Interviewer: How does a small helical protein grip a surface where oily side chains lie among charged ones? That is the problem at this site on a transcriptional repressor from the Microgenomates group, possibly just one domain of it.

The target sequence: MTKIGIRYTKPRKLVFEALAHYSKPVSVAEINYYLKNKIDLSSIYRTLELMKKSNIAEETEFGDGKKRYELISEKGHHHHLICENCGDIEDIKMKEDELLNKVKTKSKFAIKKHKLEFFGLCPNCQ

The starting minibinder, 66 residues long: NNEEEAEAIIDEFLEEIDKAIDEGAPRAAIEAIMERYMEKMKGAGPLERMFFRLLLFEVKEWLKAQ

Structure prediction before any mutation:
């Protein structure tokens, strides 16, 4: 523990728990709010960088200038509905196999990744 | 319950790794510990397995630095 720094797992566990608590991508400010200042911001940033390097978390930007983070699910990708008026984000699960298969019938590309987000108005902003 | 069992397995992993490092165990011994606990964690929930993968990544990075 002391030789490899695993004894300092408190920031890792806390940030992991914060991301697991939310069902949507969240900003550093939201992570810090959930953790109630139990660890400093620099520790949150360092932990997020580690989680990105290890492919445990993904960093996303939705065009509002804020970086957001979420855990990478083993069961597949989540897609997002973003309200253009208030910035509300809703998570939506989709069957990606059918979409990807349709793309593959039209292209011989070796597809490595894709992004899909939907923009509109949440119910409260309609 | 399964969550408490997974947390106990993770704690055992960290203790075994820490002991092996303190004793100067060779790389192969540390890798064997990682493989054994990967098997023990297959029955754990998704979140516990993800947290374990982060810990494995840290041990692997430490091994690279040796």
């Amino acid at each position: 523990m002391t030789k490899i720094g695993i004894r300092y797992t408190k920031p890792r566990k806390l940030v992991f728990e914060a991301l697991a608590h939310y069902s949507k991508p969240v900003s550093v400010a939201e992570i810090n709010y959930y953790l109630k200042n139990k660890i400093d911001l620099s520790s949150i940033y360092r932990t997020l960088e580690l989680m990105k390097k290890s492919n445990i978390a993904e960093e996303t930007e939705f065009g509002d200038g804020k970086k957001r983070y979420e855990l990478i699910s083993e069961k597949g990708h989540h897609h997002h509905l973003i309200c253009e008026n208030c910035g509300d984000i809703e998570d939506i699960k989709m069957k990606e196999d059918e979409l990807l298969n349709k793309v593959k019938t039209k292209s011989k590309f070796a597809i490595k990744k894709h992004k899909l987000e939907f923009f509109g108005l949440c119910p409260n902003c309609q | 319950n399964n969550e408490e069992e997974a947390e106990a397995i993770i704690d055992e992993f960290l203790e075994e790794i820490d002991k092996a490092i303190d004793e100067g165990a060779p790389r192969a011994a540390i890798e064997a510990i990682m493989e054994r606990y990967m098997e023990k964690m297959k029955g754990a929930g998704p979140l516990e397995r993800m947290f374990f993968r982060l810990l494995l990544f840290e041990v692997k990075e430490w091994l690279k630095a040796q």

Designer: All structures and binding outcomes here are computed, not measured. The binder's third helix makes most of the contacts, meeting the target's nonpolar F16, L50 and I56 and forming salt bridges with its R12 and E74. The first helix touches the target's N-terminal stretch.

Interviewer: What happens with binder substitutions D to W at position 22 and L to V at position 47?

Designer: The design ranks worse, and has no reliable binding pose. L47 originally rests on target F16 and A20, while D22 only grazes target K3. Valine may fall short, or tryptophan may be too bulky. The starting design stays.

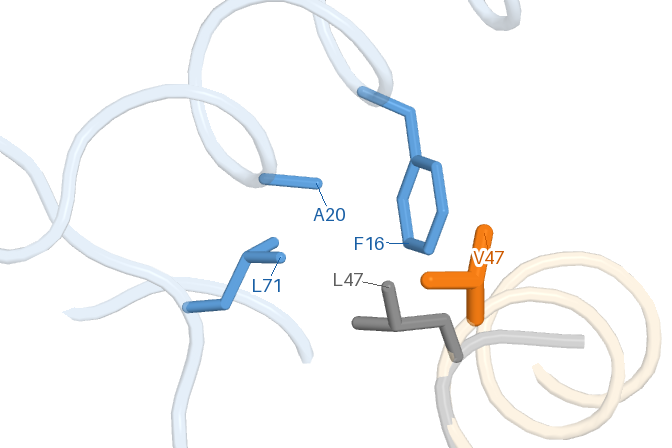
L to V at position 47, overlaid on the earlier pose near target F16 and A20, with the old side chain gray, the new one orange and target residues blue. In every panel, a dashed line is a polar contact in that particular model; the discussion ignores those that don't recur across predictions.

Interviewer: And F to T at position 57 with V to L at position 59?

Designer: Predicted affinity is lower. F57 lies against target L50, K53 and S54, whereas V59 just brushes target I6. The new placement is uncertain, but a small, polar threonine probably cannot cover what the ring does.

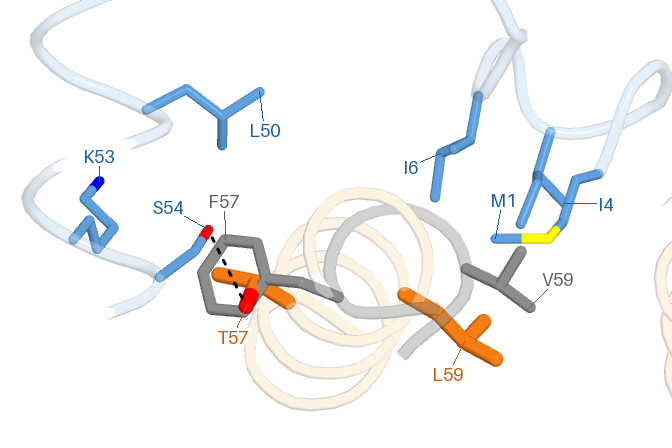
F to T at position 57 and V to L at position 59, near target I6, L50, K53 and S54.

Interviewer: What about D to E at position 18 and F to A at position 51?

Designer: It ranks about the same, so neither is kept. F51's contacts with target R12, K13 and F16 give way to A51 touching target Y8, and binder L55 picks up target I6, which may compensate. E18 makes no lasting contact.

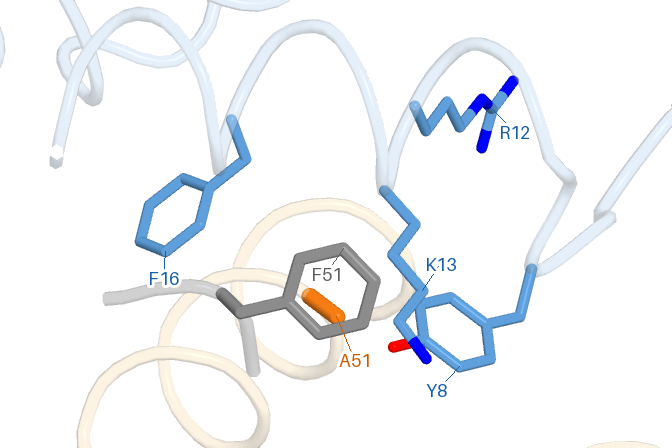
F to A at position 51, with target Y8, R12, K13 and F16.

Interviewer: Suppose it is F to E at position 51 and L to V at position 54.

Designer: That is expected to be a weaker binder, with no dependable pose. L54 normally nestles among target R12, L50, M51 and I56. Shortening it may leave a gap, and glutamate beside target F16 may be costly to strip of water.

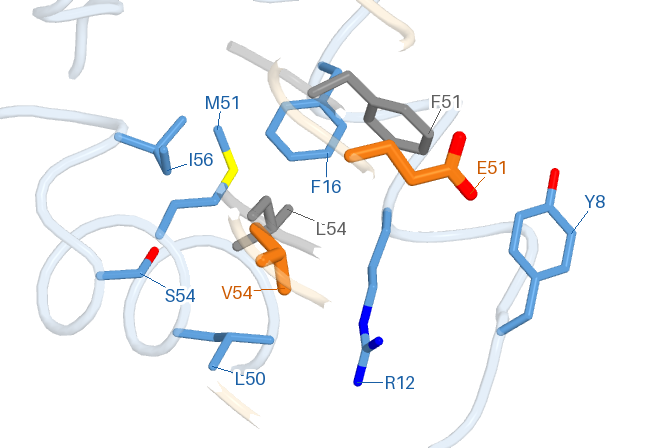
L to V at position 54 and F to E at position 51, near target R12, F16, M51 and I56.

Interviewer: How about M to F at position 50 with F to Q at position 57?

Designer: It ranks far worse. The flexible M50 fits against target F16 and L71, where a rigid ring might crowd, and glutamine removes the aromatic face at position 57. Without a trustworthy structure, both explanations are guesses.

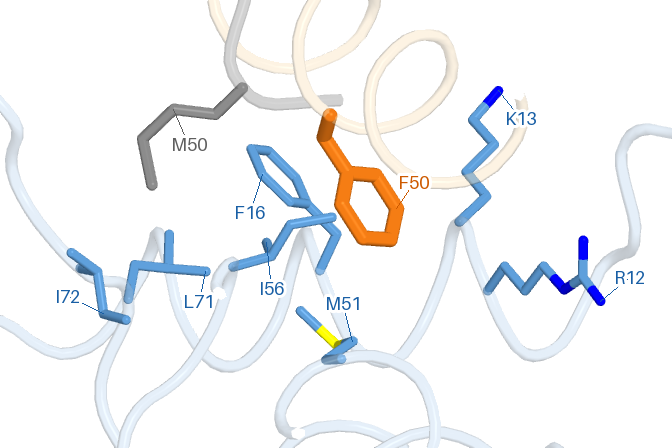
M to F at position 50, near target F16, I56 and L71.

Interviewer: And F to Q at position 51 with F to M at position 57?

Designer: The pair is predicted to destabilize the complex, leaving its geometry unresolved. One ring leaves target F16 and another leaves target K53 and S54. Flexible replacements may cover those surfaces less well, though their effects cannot be separated.

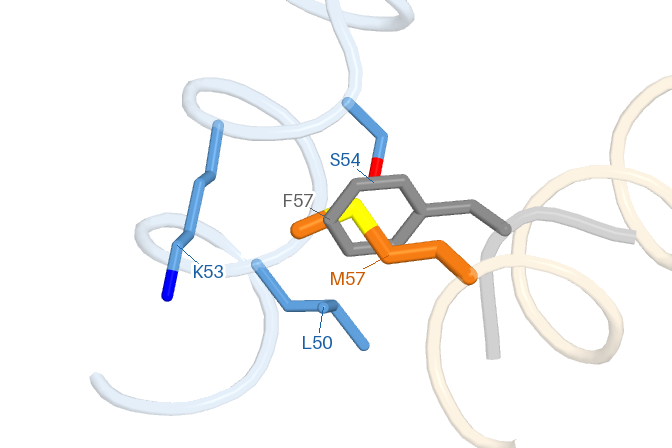
F to M at position 57, beside target L50, K53 and S54.

Interviewer: What comes of L to M at position 54 and E to W at position 58?

Designer: Predicted affinity is essentially unchanged, so the start remains the best design so far. M54 keeps leucine's partners except target M51. W58 gives up the salt bridge to target R12 but lies against target G5, I6, T9 and R12. New packing may offset the lost charge pair.

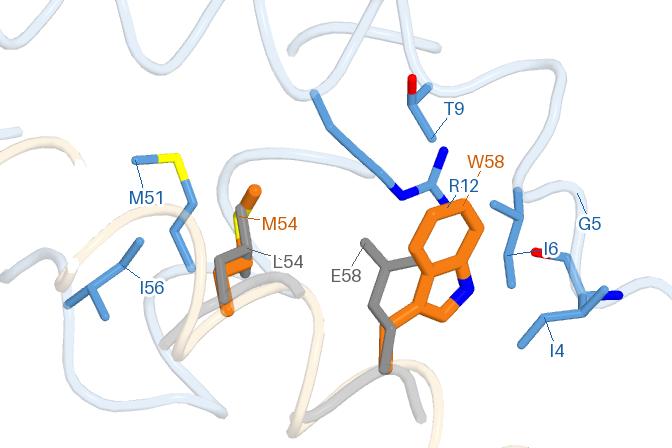
E to W at position 58 and L to M at position 54, near target I6, T9, R12 and I56.

Interviewer: What about I to V at position 21 and L to F at position 54?

Designer: This ranks better and becomes the best design so far. F54 retains target R12, L50, M51 and I56 and adds S54, while binder M50 reaches target I56. V21 keeps target I4 but loses K3, and binder F57 and E58 lose target L50. The ring plausibly fills this largely nonpolar hollow more fully, though neither substitution is isolated.

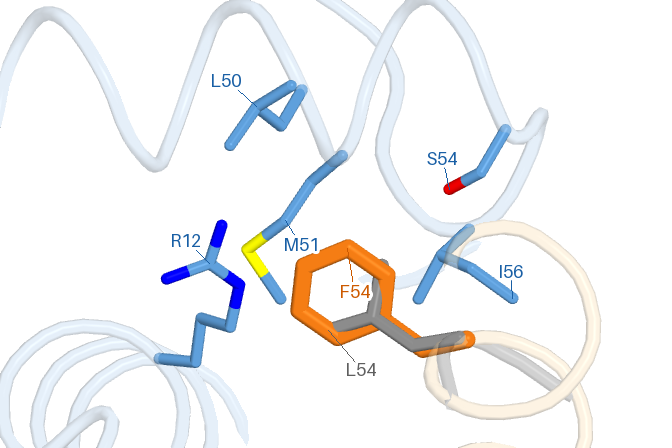
L to F at position 54, among target R12, L50, M51, S54 and I56.

Interviewer: From there, R to Q at position 49 and F to L at position 51?

Designer: It is predicted to bind worse. Position 49 has no persistent contact in either design. L51 touches target Y8 and R12 but loses K13 and F16, and neighboring binder residues let go of target A20 and L71. A new salt bridge from binder E3 to target K13 apparently cannot make up for that.

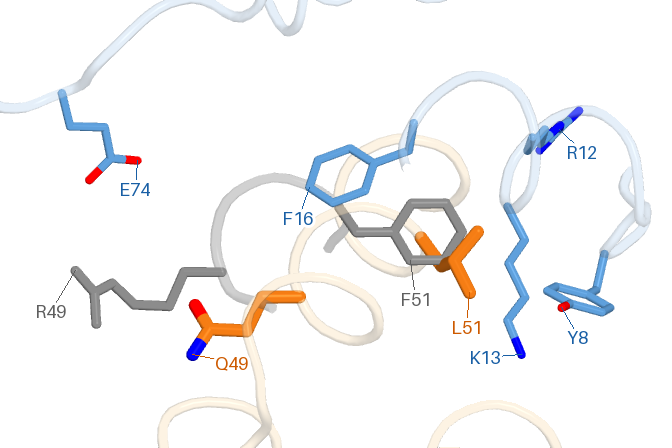
F to L at position 51 and R to Q at position 49, with target Y8, R12, F16 and E74.

Interviewer: And F to H at position 51 with L to V at position 55?

Designer: Predicted affinity is far lower, and no clear pose emerges. Histidine offers target F16 a smaller, more polar ring. L55 hardly meets target I6, but valine suits a helix less well than leucine, so either could contribute.

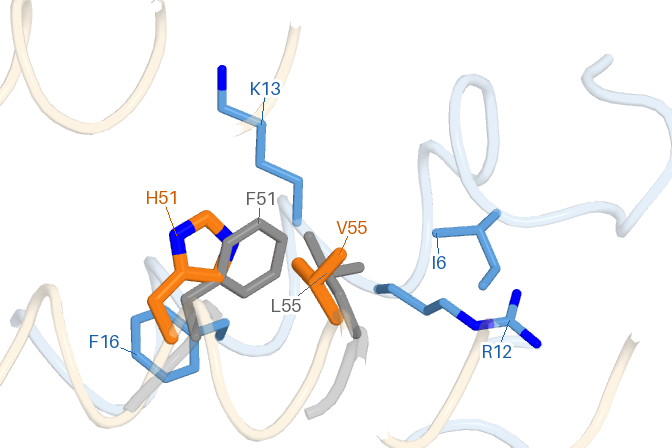
F to H at position 51 and L to V at position 55, overlaid on the earlier pose near target I6, R12 and F16.

Interviewer: What of L to Y at position 47 and F to D at position 54?

Designer: That is expected to be a much weaker binder, and it cannot be placed reliably. Aspartate would bury a charge against target L50, M51 and I56, a likely penalty. Tyrosine may also fit poorly in L47's spot by target F16 and A20.

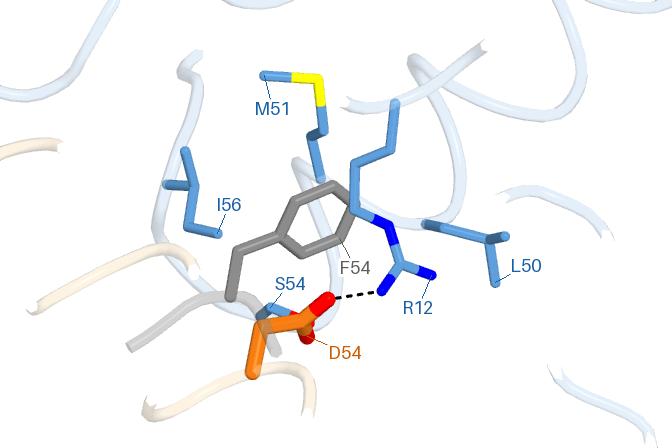
F to D at position 54, near target L50, M51 and I56.

Interviewer: Take M to A at position 50 and W to V at position 62.

Designer: Together they are predicted to destabilize the complex severely, with no settled arrangement. M50 spans target F16, I56 and L71, and W62 covers target I4. Shrinking both probably strips packing from two separate patches.

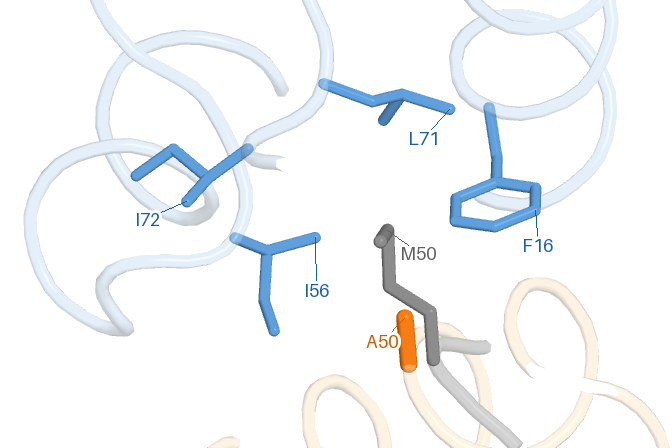
M to A at position 50, near target F16, I56 and L71.

Interviewer: How does L to P at position 47 fare with F to L at position 51?

Designer: It ranks far worse, and its pose is uncertain. Both original side chains touch target F16. Leucine at position 51 has already appeared in a lower-ranked design, and proline may add trouble by shortening the reach and constraining the backbone.

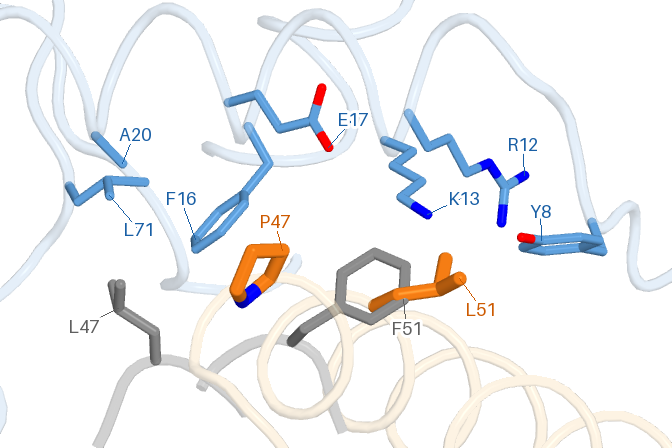
F to L at position 51 and L to P at position 47, near target K13, F16 and A20.

Interviewer: And L to I at position 14 with M to L at position 50?

Designer: Predicted affinity is higher, so both carry forward. Position 14 touches target I6 either way. L50 in the binder keeps target F16, I56 and L71 and adds I72, while binder R53 gains a hydrogen bond to the backbone of target N55. Branched leucine may fit more snugly than methionine, although I14 could share the credit.

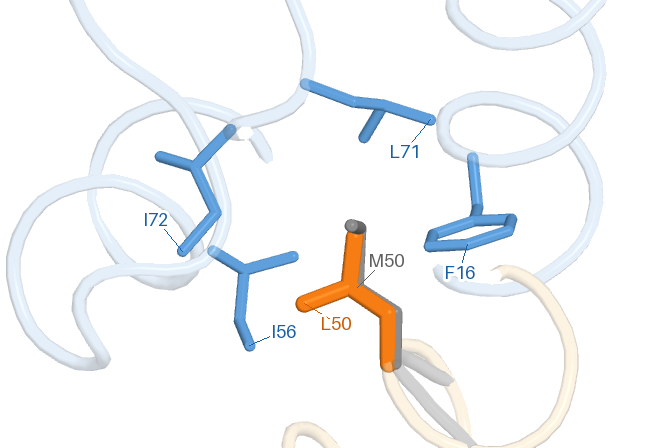
M to L at position 50, among target F16, I56, L71 and I72.

Interviewer: What about D to V at position 18 and F to W at position 51?

Designer: This is predicted to bind better, making it the best design so far. V18 rests on target R7, where aspartate has no stable contact. W51 keeps target R12, K13 and F16, perhaps covering the two charged residues' hydrocarbon stems more broadly. Binder F13, E58 and W62 also gain contacts with target I6, G5 and the T2 backbone, respectively. Either substitution could be responsible.

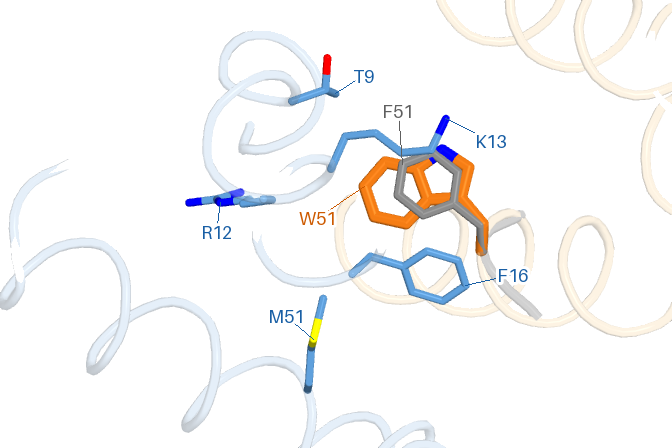
F to W at position 51, beside target R12, K13 and F16.

Interviewer: Then E to A at position 3 and I to M at position 17?

Designer: The ranking hardly moves, and neither is adopted. Position 3 has no regular partner, and position 17 stays on target I6. That isoleucine trades binder F13 and I14 for V18 and V59, seemingly an even exchange.

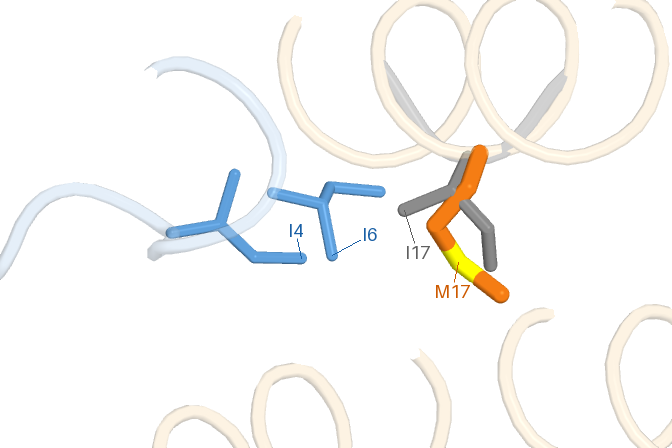
I to M at position 17, near target I4 and I6.

Interviewer: How about L to I at position 47 and A to Y at position 65?

Designer: It is predicted to bind about equally well, so the best design so far stands. I47 holds target F16 but loses A20, and Y65 loses alanine's contact with target T2. Those edge contacts appear to contribute little.

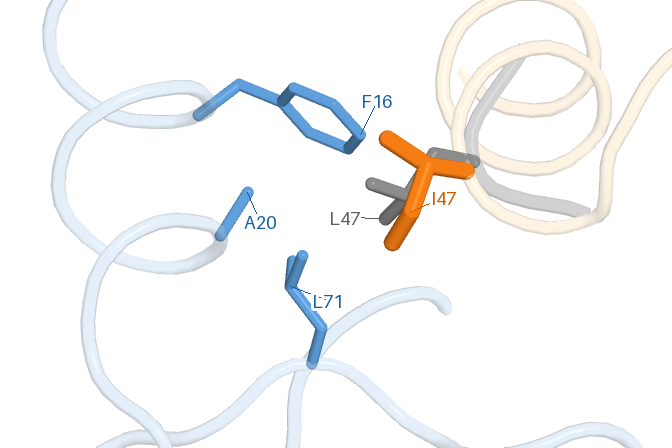
L to I at position 47, near target F16, A20 and L71.

Interviewer: And I to V at position 17 with E to R at position 58?

Designer: Predicted affinity is much lower. The binder shifts, and R58 hydrogen-bonds to the target backbone at K3, I4 and S54 in place of glutamate's bridge to target R12. Binder positions 13, 14 and 17 all lose target I6, and D22 loses its bridge to target R7, although other salt bridges form. Repulsion from R12 and valine's shorter reach may both contribute.

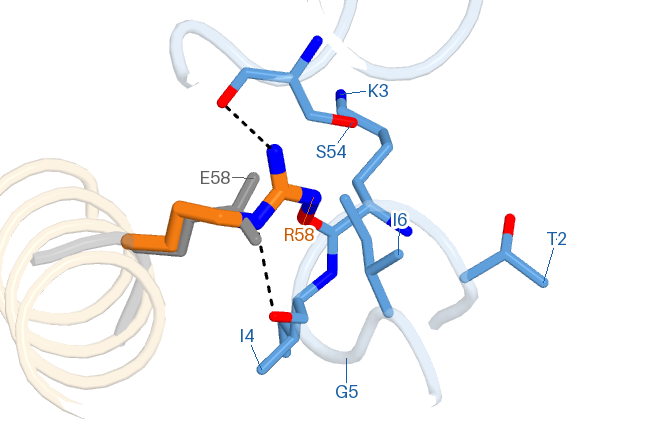
E to R at position 58, with the old binder overlaid on the new pose, near target K3, I4, I6 and S54.

Interviewer: What happens with F to Y at position 54 and V to A at position 59?

Designer: It ranks about level, and is not kept. Y54 preserves the contacts with target R12, L50, M51 and I56, and position 59 still only skims target I4 and I6. Binder E58 loses its hold on target R12, suggesting again that this salt bridge is dispensable.

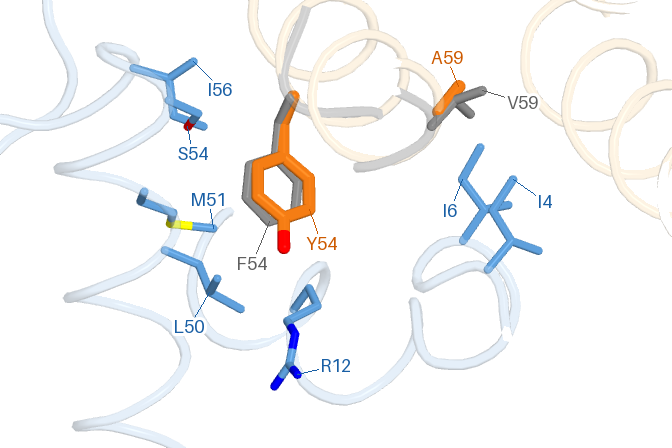
F to Y at position 54 and V to A at position 59, near target I6, R12, M51 and I56.

Interviewer: Which design is best overall?

Designer: It combines L to I at position 14, D to V at position 18, I to V at position 21, M to L at position 50, F to W at position 51 and L to F at position 54. It ranks far better than the start, with a confidently predicted interface.

Its sequence: NNEEEAEAIIDEFIEEIVKAVDEGAPRAAIEAIMERYMEKMKGAGPLERLWFRFLLFEVKEWLKAQ

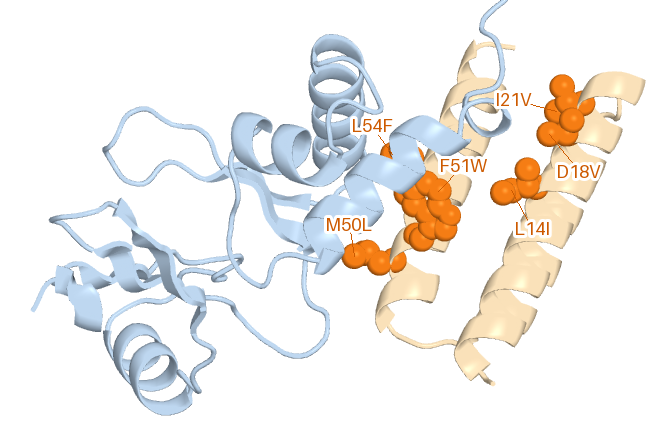
The final complex, with the target pale blue, the binder pale orange and side chains that differ from the start as orange spheres.

Interviewer: So what does this target want from a binder?

Designer: The predictions favor a broad nonpolar face on the third helix: leucine at position 50 against target F16, I56 and L71, tryptophan at 51 across target R12, K13 and F16, and phenylalanine or tyrosine at 54 by target L50, M51 and I56. Leucine or isoleucine at 47, with F57 and W62, extends that face. On the first helix, nonpolar residues at 13, 14, 17 and 18 meet target I6 and R7. Salt bridges line the rim, though position 58 appears to accept tryptophan as well as glutamate.

They disfavor designs with polar residues at 51 or 57, aspartate at 54, arginine at 58, proline at 47, or small side chains at both 50 and 62. Size alone is no guide, since alanine at 51 is tolerated in one design and phenylalanine at 50 appears in one that ranks far worse. Because substitutions come in pairs, each preference remains an inference.